Substitutions in an antibody Fv against a YchJ-like domain

The surface this antibody covered in the models was mostly a stretch of beta strands, together with the target's C-terminal tail. It mixed several glutamates with small hydrophobic side chains, histidines and an arginine. The target was a YchJ-like middle NTF2-like domain-containing protein from Kiritimatiellota, possibly just one domain of it.

Target sequence: MKFDKCPCGSGIDFEACCGGIVAGRREALTAEALMRSRYTAYILKKVDYLVETTHPDERSDDLAGSIRKWMRQVEWLKLHVVATEGGSDLDEFGQVEFIAEYIANSGPGRHHECSVFEKVDGKWCYVGEECE

Starting Fv: VH: EVQLVESGGGLVQPGKSLKLSCEASGFKFSRSGMHWVRQAPGRGLESVAYISFDGSTKKYADAVKGRFTVSRDNAKNLLFLQMNILKSEDTAMYYCARGKTILSYWGQGTMVTVSS VL: DIQMTQSPSSLPASLGDRVTINCQASQDIGNRLNWYQQKPGKAPKLLIYYAQFLQDGVPSRFSGSGSGRDSSFTISSLESEDIGSYYCQQFLEYPFTFGPGTKLEIK

A model of the two together, with the target as the first chain:
């Protein structure tokens, strides 16, 4: 699938935004950049990228299977980055709150999450979501 | 089901202290930001304090800075508000609310009356 | 602090009416705005978040729209259970400030 503008909704060209990050040509420098790249990776069906960017302590044996199940169940439409806390290039922790609109077999829906991120060996990793 | 139960309110003289508590259940408290919001009788809603899920970030309204301290005990699912040097204008119903930017669930409140 | 205003401050309306409450911020807040309902003697309840999304369990007769400085909240057909006060709240920056409220009453 080829994109002109990044599907994460940043308004930046795909390669200069998430494309290069998901392909491994650049690193996500902020928690928000990582979150946007993971959203794009769901659209691109990049399971290995989603596993590799999950915090090592959070990689359950069935993580890849769970990711594939999500990918089959929904088609992502639009991402809204609602807020961030921490997660700058110099921080060790960050939170990114977002709303992702989607279509499933049951009709349109939305996913609201406050995701927690942490640097592991200098690289941002997804830790988990706030309970809702 | 999500439940938030505030306690610790009461009648107190100006200049004195109170400590409010909020007991949480039905969600992963240690993964949620928390707010204290107050409402003076017959008045609107006013933010008081915010504390991040791990307690690393605390924010306060100007009216309470230096007098109030928000804290949490994630092992016990408790949120606290230490209220020092109370003033009559602090008289209000105090609510705890769950969330970071979106206050999705609120407790029923505990009343604080500051009067001589 | 970001100042929030609401209009009207009091709104008498009849059952079945379309009701609109307006909210204005002192600066551009984008969509970073929530709407809460407070029934008499009760805690506030979240209705609308991020200007437009219904909280789970909220009836579809409630809606929100707007961005920037101006937002609105609409009840498409007023029901008796909708009596109470309605507050907007910006969340662009702390302190998250609330509008002064709109008291909705059935005629």
């Amino acid at each position: 699938m080829k994109f002109d503008k990044c599907p994460c909704g940043s308004g930046i060209d795909f390669e200069a935004c998430c494309g290069g990050i998901v392909a491994g040509r650049r690193e996500a420098l902020t928690a928000e950049a990582l979150m946007r790249s993971r959203y794009t990776a769901y659209i691109l069906k990049k399971v290995d990228y989603l596993v590799e960017t999950t915090h090592p302590d959070e990689r359950s044996d069935d993580l890849a299977g769970s990711i594939r199940k999500w990918m089959r169940q929904v088609e992502w439409l639009k991402l809204h980055v609602v807020a961030t806390e921490g997660g700058s290039d110099l921080d060790e922790f960050g939170q990114v709150e977002f709303i992702a609109e989607y279509i499933a077999n049951s009709g349109p829906g939305r996913h609201h999450e406050c995701s927690v991120f942490e640097k592991v060996d200098g690289k941002w990793c997804y830790v988990g979501e706030e309970c809702e | 089901e999500v439940q938030l139960v505030e306690s610790g309110g009461g009648l107190v003289q100006p200049g004195k202290s109170l400590k409010l508590s909020c007991e949480a259940s039905g969600f992963k408290f240690s993964r949620s930001g928390m707010h204290w919001v107050r409402q003076a009788p017959g008045r609107g809603l006013e933010s008081v304090a915010y504390i991040s899920f791990d307690g690393s970030t605390k924010k306060y309204a100007d009216a309470v800075k230096g007098r109030f301290t928000v804290s949490r005990d994630n092992a016990k699912n408790l949120l606290f508000l230490q209220m020092n040097i109370l003033k009559s204008e602090d008289t209000a119903m105090y609510y705890c609310a769950r969330g970071k930017t979106i206050l999705s669930y609120w407790g029923q409140g505990t009343m604080v009356t500051v009067s001589s | 602090d970001i100042q929030m205003t609401q209009s009207p401050s009091s709104l008498p309306a009849s059952l079945g009416d379309r009701v609109t409450i307006n909210c204005q911020a002192s600066q551009d807040i984008g969509n970073r705005l929530n709407w809460y309902q407070q029934k008499p003697g009760k805690a506030p309840k979240l209705l609308i978040y991020y200007a437009q999304f219904l909280q789970d369990g909220v009836p579809s007769r409630f809606s929100g729209s707007g961005s920037g400085r101006d937002s609105s909240f609409t009840i498409s057909s007023l029901e008796s259970e909708d009596i109470g006060s309605y507050y907007c709240q910006q969340f662009l920056e702390y302190p998250f400030t609330f509008g002064p409220g709109t008291k909705l009453e059935i005629k």

Every structure and binding effect here came from computation, and none from measurement. Antibody residues are marked HC for heavy chain or LC for light chain, and unmarked residues are the target's. Numbering runs sequentially along each chain. At each step we compare one substitution with the parent, the best design up to that point.

1. We begin with LC Y50E, in CDR-L2, where the tyrosine lay against His80, Val82 and Ile99. This change sharply decreased the predicted affinity, and the variant could not be placed reliably on the target. Most likely, a charged carboxylate was a poor replacement for a ring covering a largely hydrophobic patch.

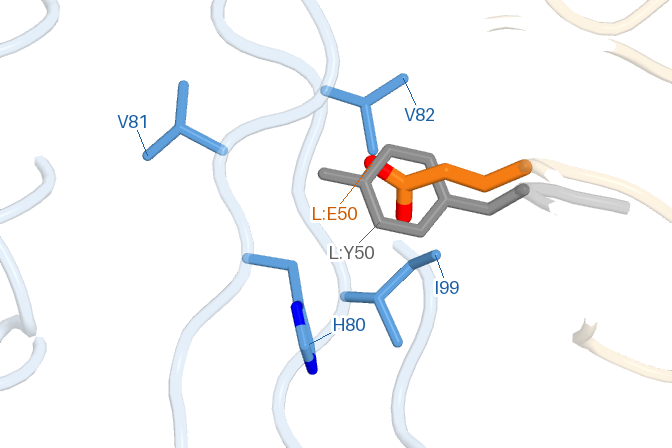
LC Y50E with the target's His80, Val81, Val82 and Ile99 in blue, the old side chain in gray and the new one in orange. Throughout, dashed lines are the polar contacts of just the one model drawn; a bond that most other predictions lack is treated as absent in the text.

2. Next came LC F91T, in CDR-L3, where the phenylalanine touched Val82. When it was introduced, predicted binding improved, and the variant became the parent. The threonine made no lasting target contact, but HC Lys28 now met Glu132, and HC Ser32 hydrogen-bonded to Glu130. Perhaps removing the ring let the Fv settle differently, though that link is an inference.

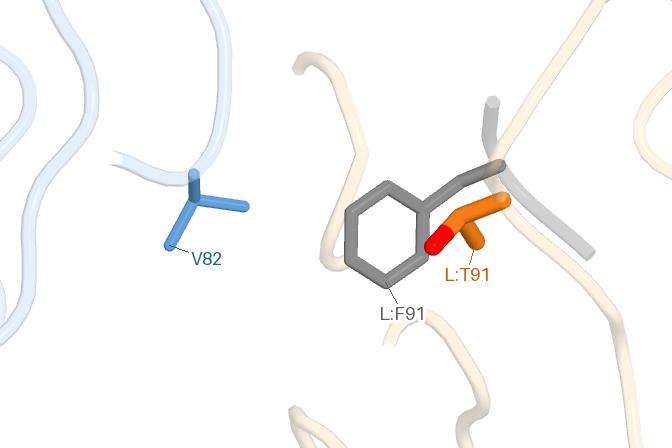
LC F91T with the target's Val82.

3. LC F53H altered a CDR-L2 phenylalanine that rested on His80, Ile99, Glu101 and Arg110. Carrying it, the binder was expected to attach far less firmly. No trustworthy bound arrangement emerged. Histidine is also aromatic, but it is smaller and more polar, which suggests that a ring alone was not enough here.

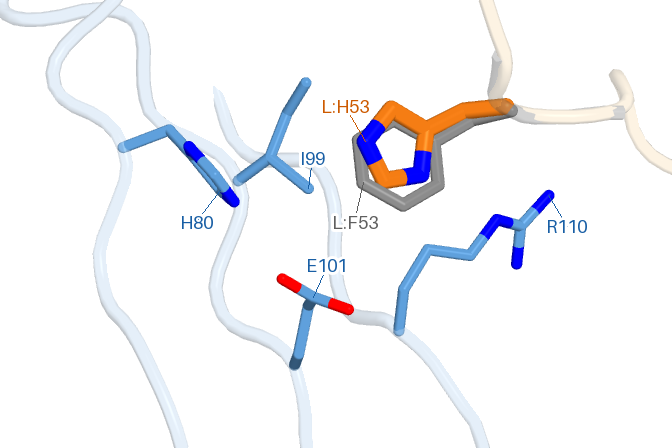
LC F53H, laid onto the parent's pose, with the target's His80, Ile99, Glu101 and Arg110.

4. In CDR-L1, LC R32H replaced an arginine that hydrogen-bonded to the backbone of Val81 and Val82. The computed affinity held steady, so the parent stayed. The histidine leaned against Val82 instead, and that contact may have made up for the lost bonds.

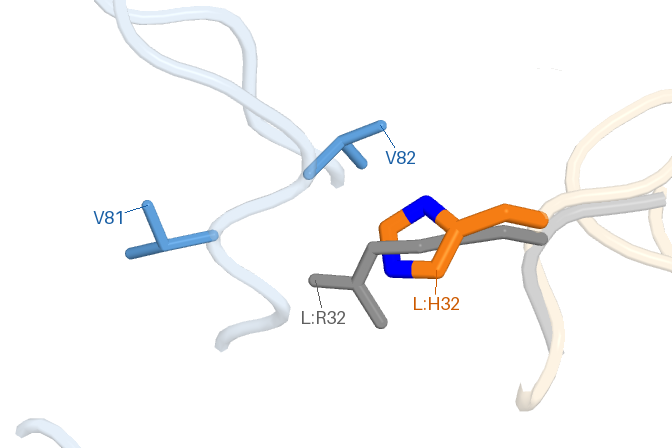
LC R32H with the target's Val81 and Val82.

5. HC G33A added a methyl group in CDR-H1, where the parent's glycine only grazed Glu130. The variant was predicted to bind more strongly than the parent, and was carried forward. The alanine merely brushed Gln95 and Glu130. Elsewhere, HC Arg98 gained contact with Glu130, and HC Lys100 with Thr84 and Cys114, while HC Ser52 left Glu85. Alanine restricts the backbone more than glycine does, so it may have steadied the neighboring loops.

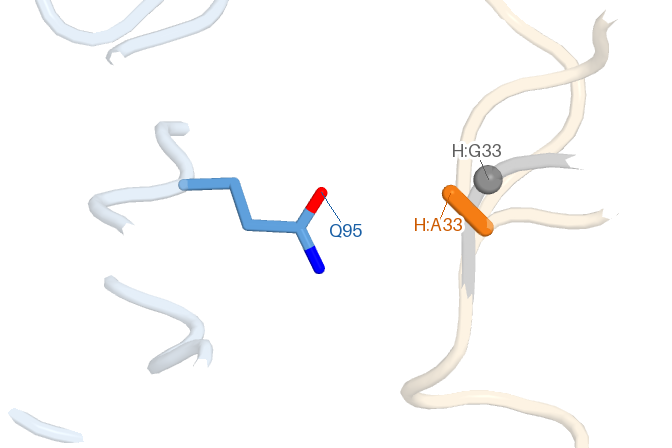
HC G33A with the target's Gln95.

6. LC F53S returned to the phenylalanine spanning His80, Ile99, Glu101 and Arg110. The change greatly decreased the modelled affinity. The serine made only a hydrogen bond to Arg110, and HC Arg31 lost contact with Glu129. Taken with the histidine result, this suggests that the site needed a broad nonpolar face, which one polar bond could not replace.

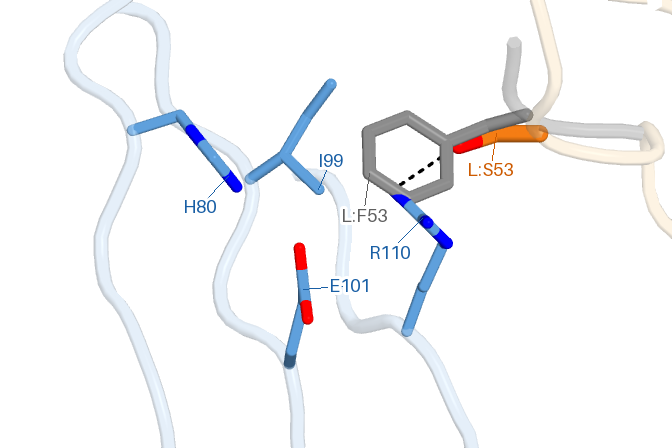
LC F53S with the target's His80, Ile99, Glu101 and Arg110.

7. Now consider HC I102R, in CDR-H3, where the isoleucine sat against Glu97 and His112. With this substitution, predicted binding declined steeply, and the complex had no dependable model. Although acidic residues were close by, a long, charged side chain probably fitted badly where a compact hydrophobic one had been.

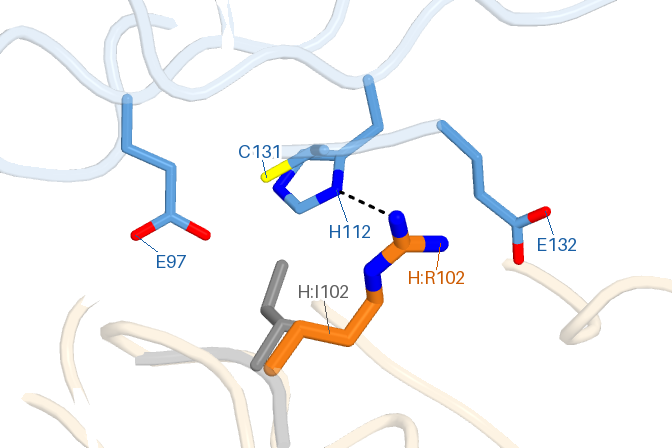
HC I102R with the target's Glu97, His112, Cys131 and Glu132.

8. HC K28W changed a CDR-H1 lysine that touched Glu130 and Glu132 and shared a backbone-to-backbone hydrogen bond with Glu130. Carrying the tryptophan, the binder was expected to attach less firmly. All those contacts survived, so they do not explain the decline. One possibility is that the acidic tail favored the lysine's positive charge.

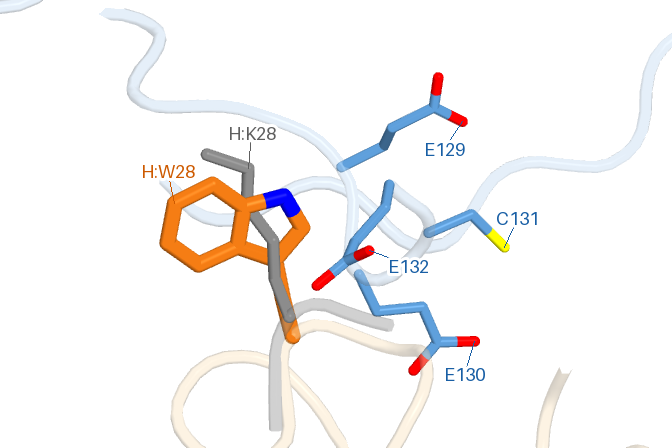
HC K28W with the target's Glu129, Glu130, Cys131 and Glu132.

9. HC K100L replaced a CDR-H3 lysine that lay along Ala83, Thr84, Glu97 and Cys114 and formed a salt bridge with Glu85. The computed affinity improved greatly, and this variant became the parent. Leucine gave up the salt bridge and Thr84 but kept Ala83, Glu97 and Cys114, while HC Ser52 regained Glu85. The spot probably rewarded hydrophobic filling more than ion pairing, since taking a charge out of water is costly.

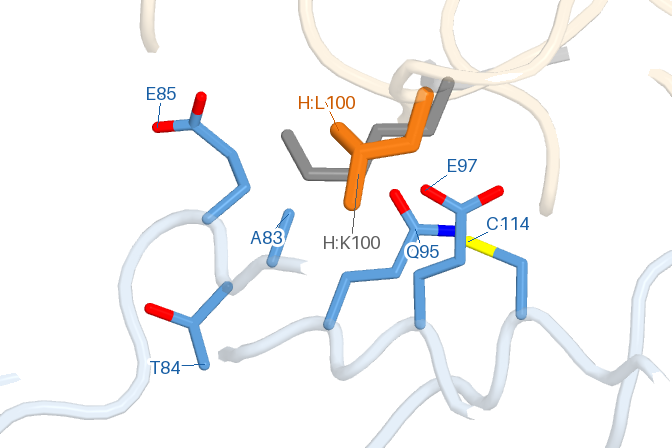
HC K100L with the target's Ala83, Thr84, Glu85, Gln95, Glu97 and Cys114.

10. LC D56Y, in CDR-L2, replaced an aspartate that formed a salt bridge with Arg110. The variant was predicted to bind about as strongly as the parent, which was retained. The tyrosine found no consistent partner on the target, so the bridge had apparently contributed little, as is common for ion pairs exposed to water.

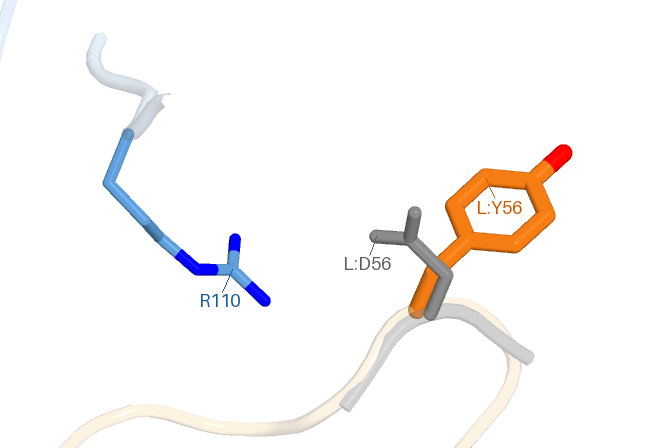
LC D56Y with the target's Arg110.

11. HC A33S added a hydroxyl to the alanine that lightly touched Gln95. The change did not appreciably alter the predicted affinity, and alanine stayed. The serine did hydrogen-bond to Gln95, but that may only have replaced bonds to water. Either small side chain seemed to serve here.

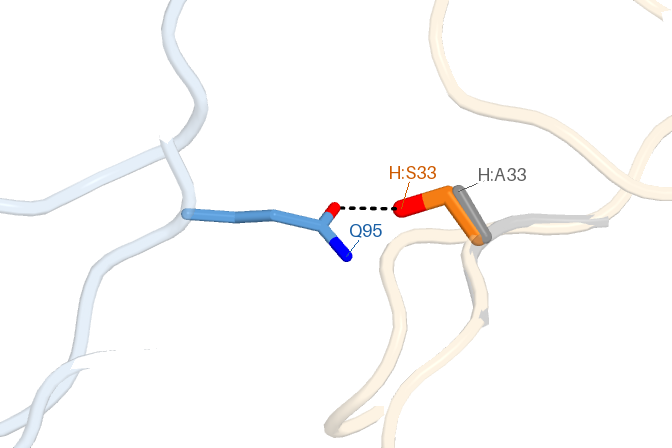
HC A33S with the target's Gln95.

12. LC L54V shortened a CDR-L2 leucine whose backbone hydrogen-bonded to Arg110. When it was introduced, modelled binding held steady, and the parent was unchanged. Valine kept the same bond, as one might expect of a contact made through the main chain.

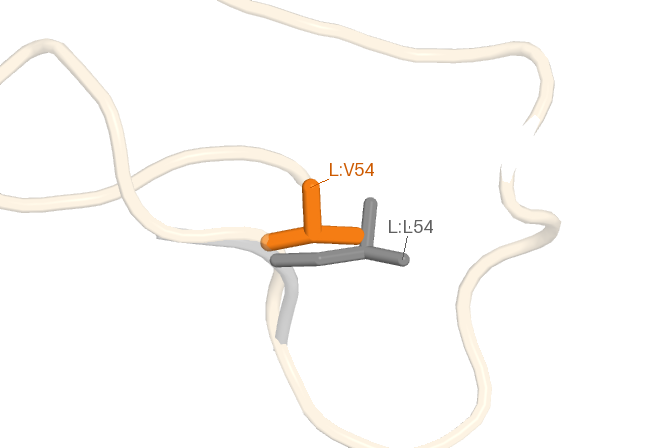
LC L54V, with no target residue close enough to be drawn.

13. In CDR-H2, HC Y50N replaced a tyrosine that both rested on Glu85 and hydrogen-bonded to it. The binder was expected to attach about as firmly as before, so tyrosine stayed. The asparagine had no regular target contact. HC Ser52 lost Glu85, HC Arg98 lost its salt bridge to Glu130, and LC Phe53 lost Arg110. However, HC Lys59 formed a salt bridge with Glu85, which may have compensated.

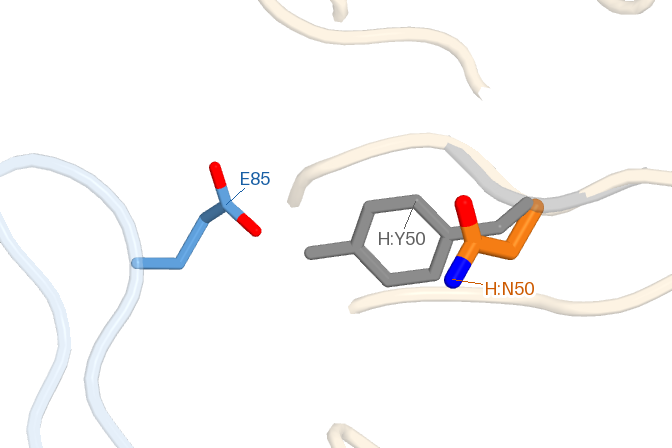
HC Y50N with the target's Glu85.

14. HC L100S changed the leucine lodged against Ala83, Glu97 and Cys114. For this variant, the predicted affinity declined drastically, and no convincing placement on the target was found. Serine, like leucine, is uncharged, so losing the lysine's charge was evidently not sufficient. The position appeared to need nonpolar bulk as well.

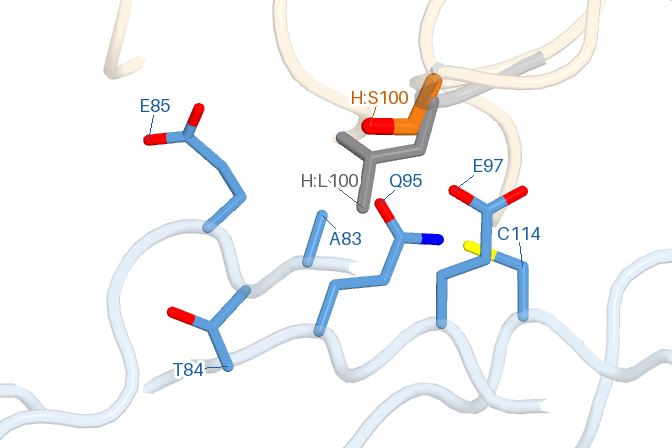
HC L100S, laid onto the parent's pose, with the target's Ala83, Thr84, Glu85, Gln95, Glu97 and Cys114.

15. LC Y49S altered a framework tyrosine that touched Ile99 and His112 and hydrogen-bonded to Arg110. The variant was computed to bind about as strongly as the parent, and was not carried forward. The serine only skimmed Ile99, while the backbone of HC Ile102 gained a hydrogen bond to Glu97, possibly offsetting the loss.

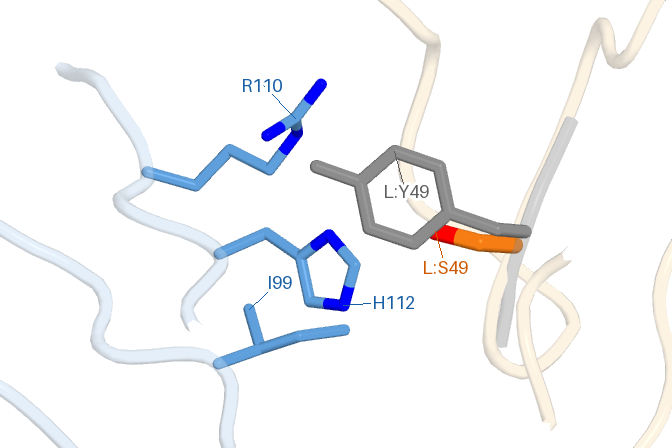
LC Y49S with the target's Ile99, Arg110 and His112.

The best design overall combined LC F91T + HC G33A + HC K100L. It was predicted to bind far better than the starting Fv, with a confidently modelled interface.

Final Fv: VH: EVQLVESGGGLVQPGKSLKLSCEASGFKFSRSAMHWVRQAPGRGLESVAYISFDGSTKKYADAVKGRFTVSRDNAKNLLFLQMNILKSEDTAMYYCARGLTILSYWGQGTMVTVSS VL: DIQMTQSPSSLPASLGDRVTINCQASQDIGNRLNWYQQKPGKAPKLLIYYAQFLQDGVPSRFSGSGSGRDSSFTISSLESEDIGSYYCQQTLEYPFTFGPGTKLEIK

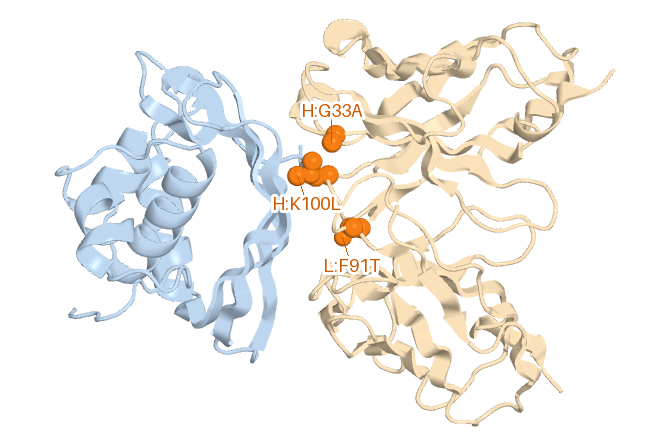
The whole final complex, with the target in pale blue, the binder in pale orange and the side chains that differ from the start as orange spheres.

So what does this target want? Above all, the predictions favored hydrophobic side chains on its strands. LC Tyr50 and LC Phe53 supplied large rings over the patch around His80 and Ile99. HC Leu100 supplied aliphatic bulk against Ala83, Glu97 and Cys114, as HC Ile102 did against Glu97 and His112. The models also preferred alanine or serine at HC 33, threonine over phenylalanine at LC 91, and lysine over tryptophan at HC 28, beside the acidic tail.

Single substitutions at LC 32, 49, 54 and 56 and at HC 50 made little predicted difference, although each of those positions contacted the target. What the predictions disfavored most was putting a charged or smaller polar side chain at any of the four hydrophobic positions, even where it could offer a salt bridge or a hydrogen bond.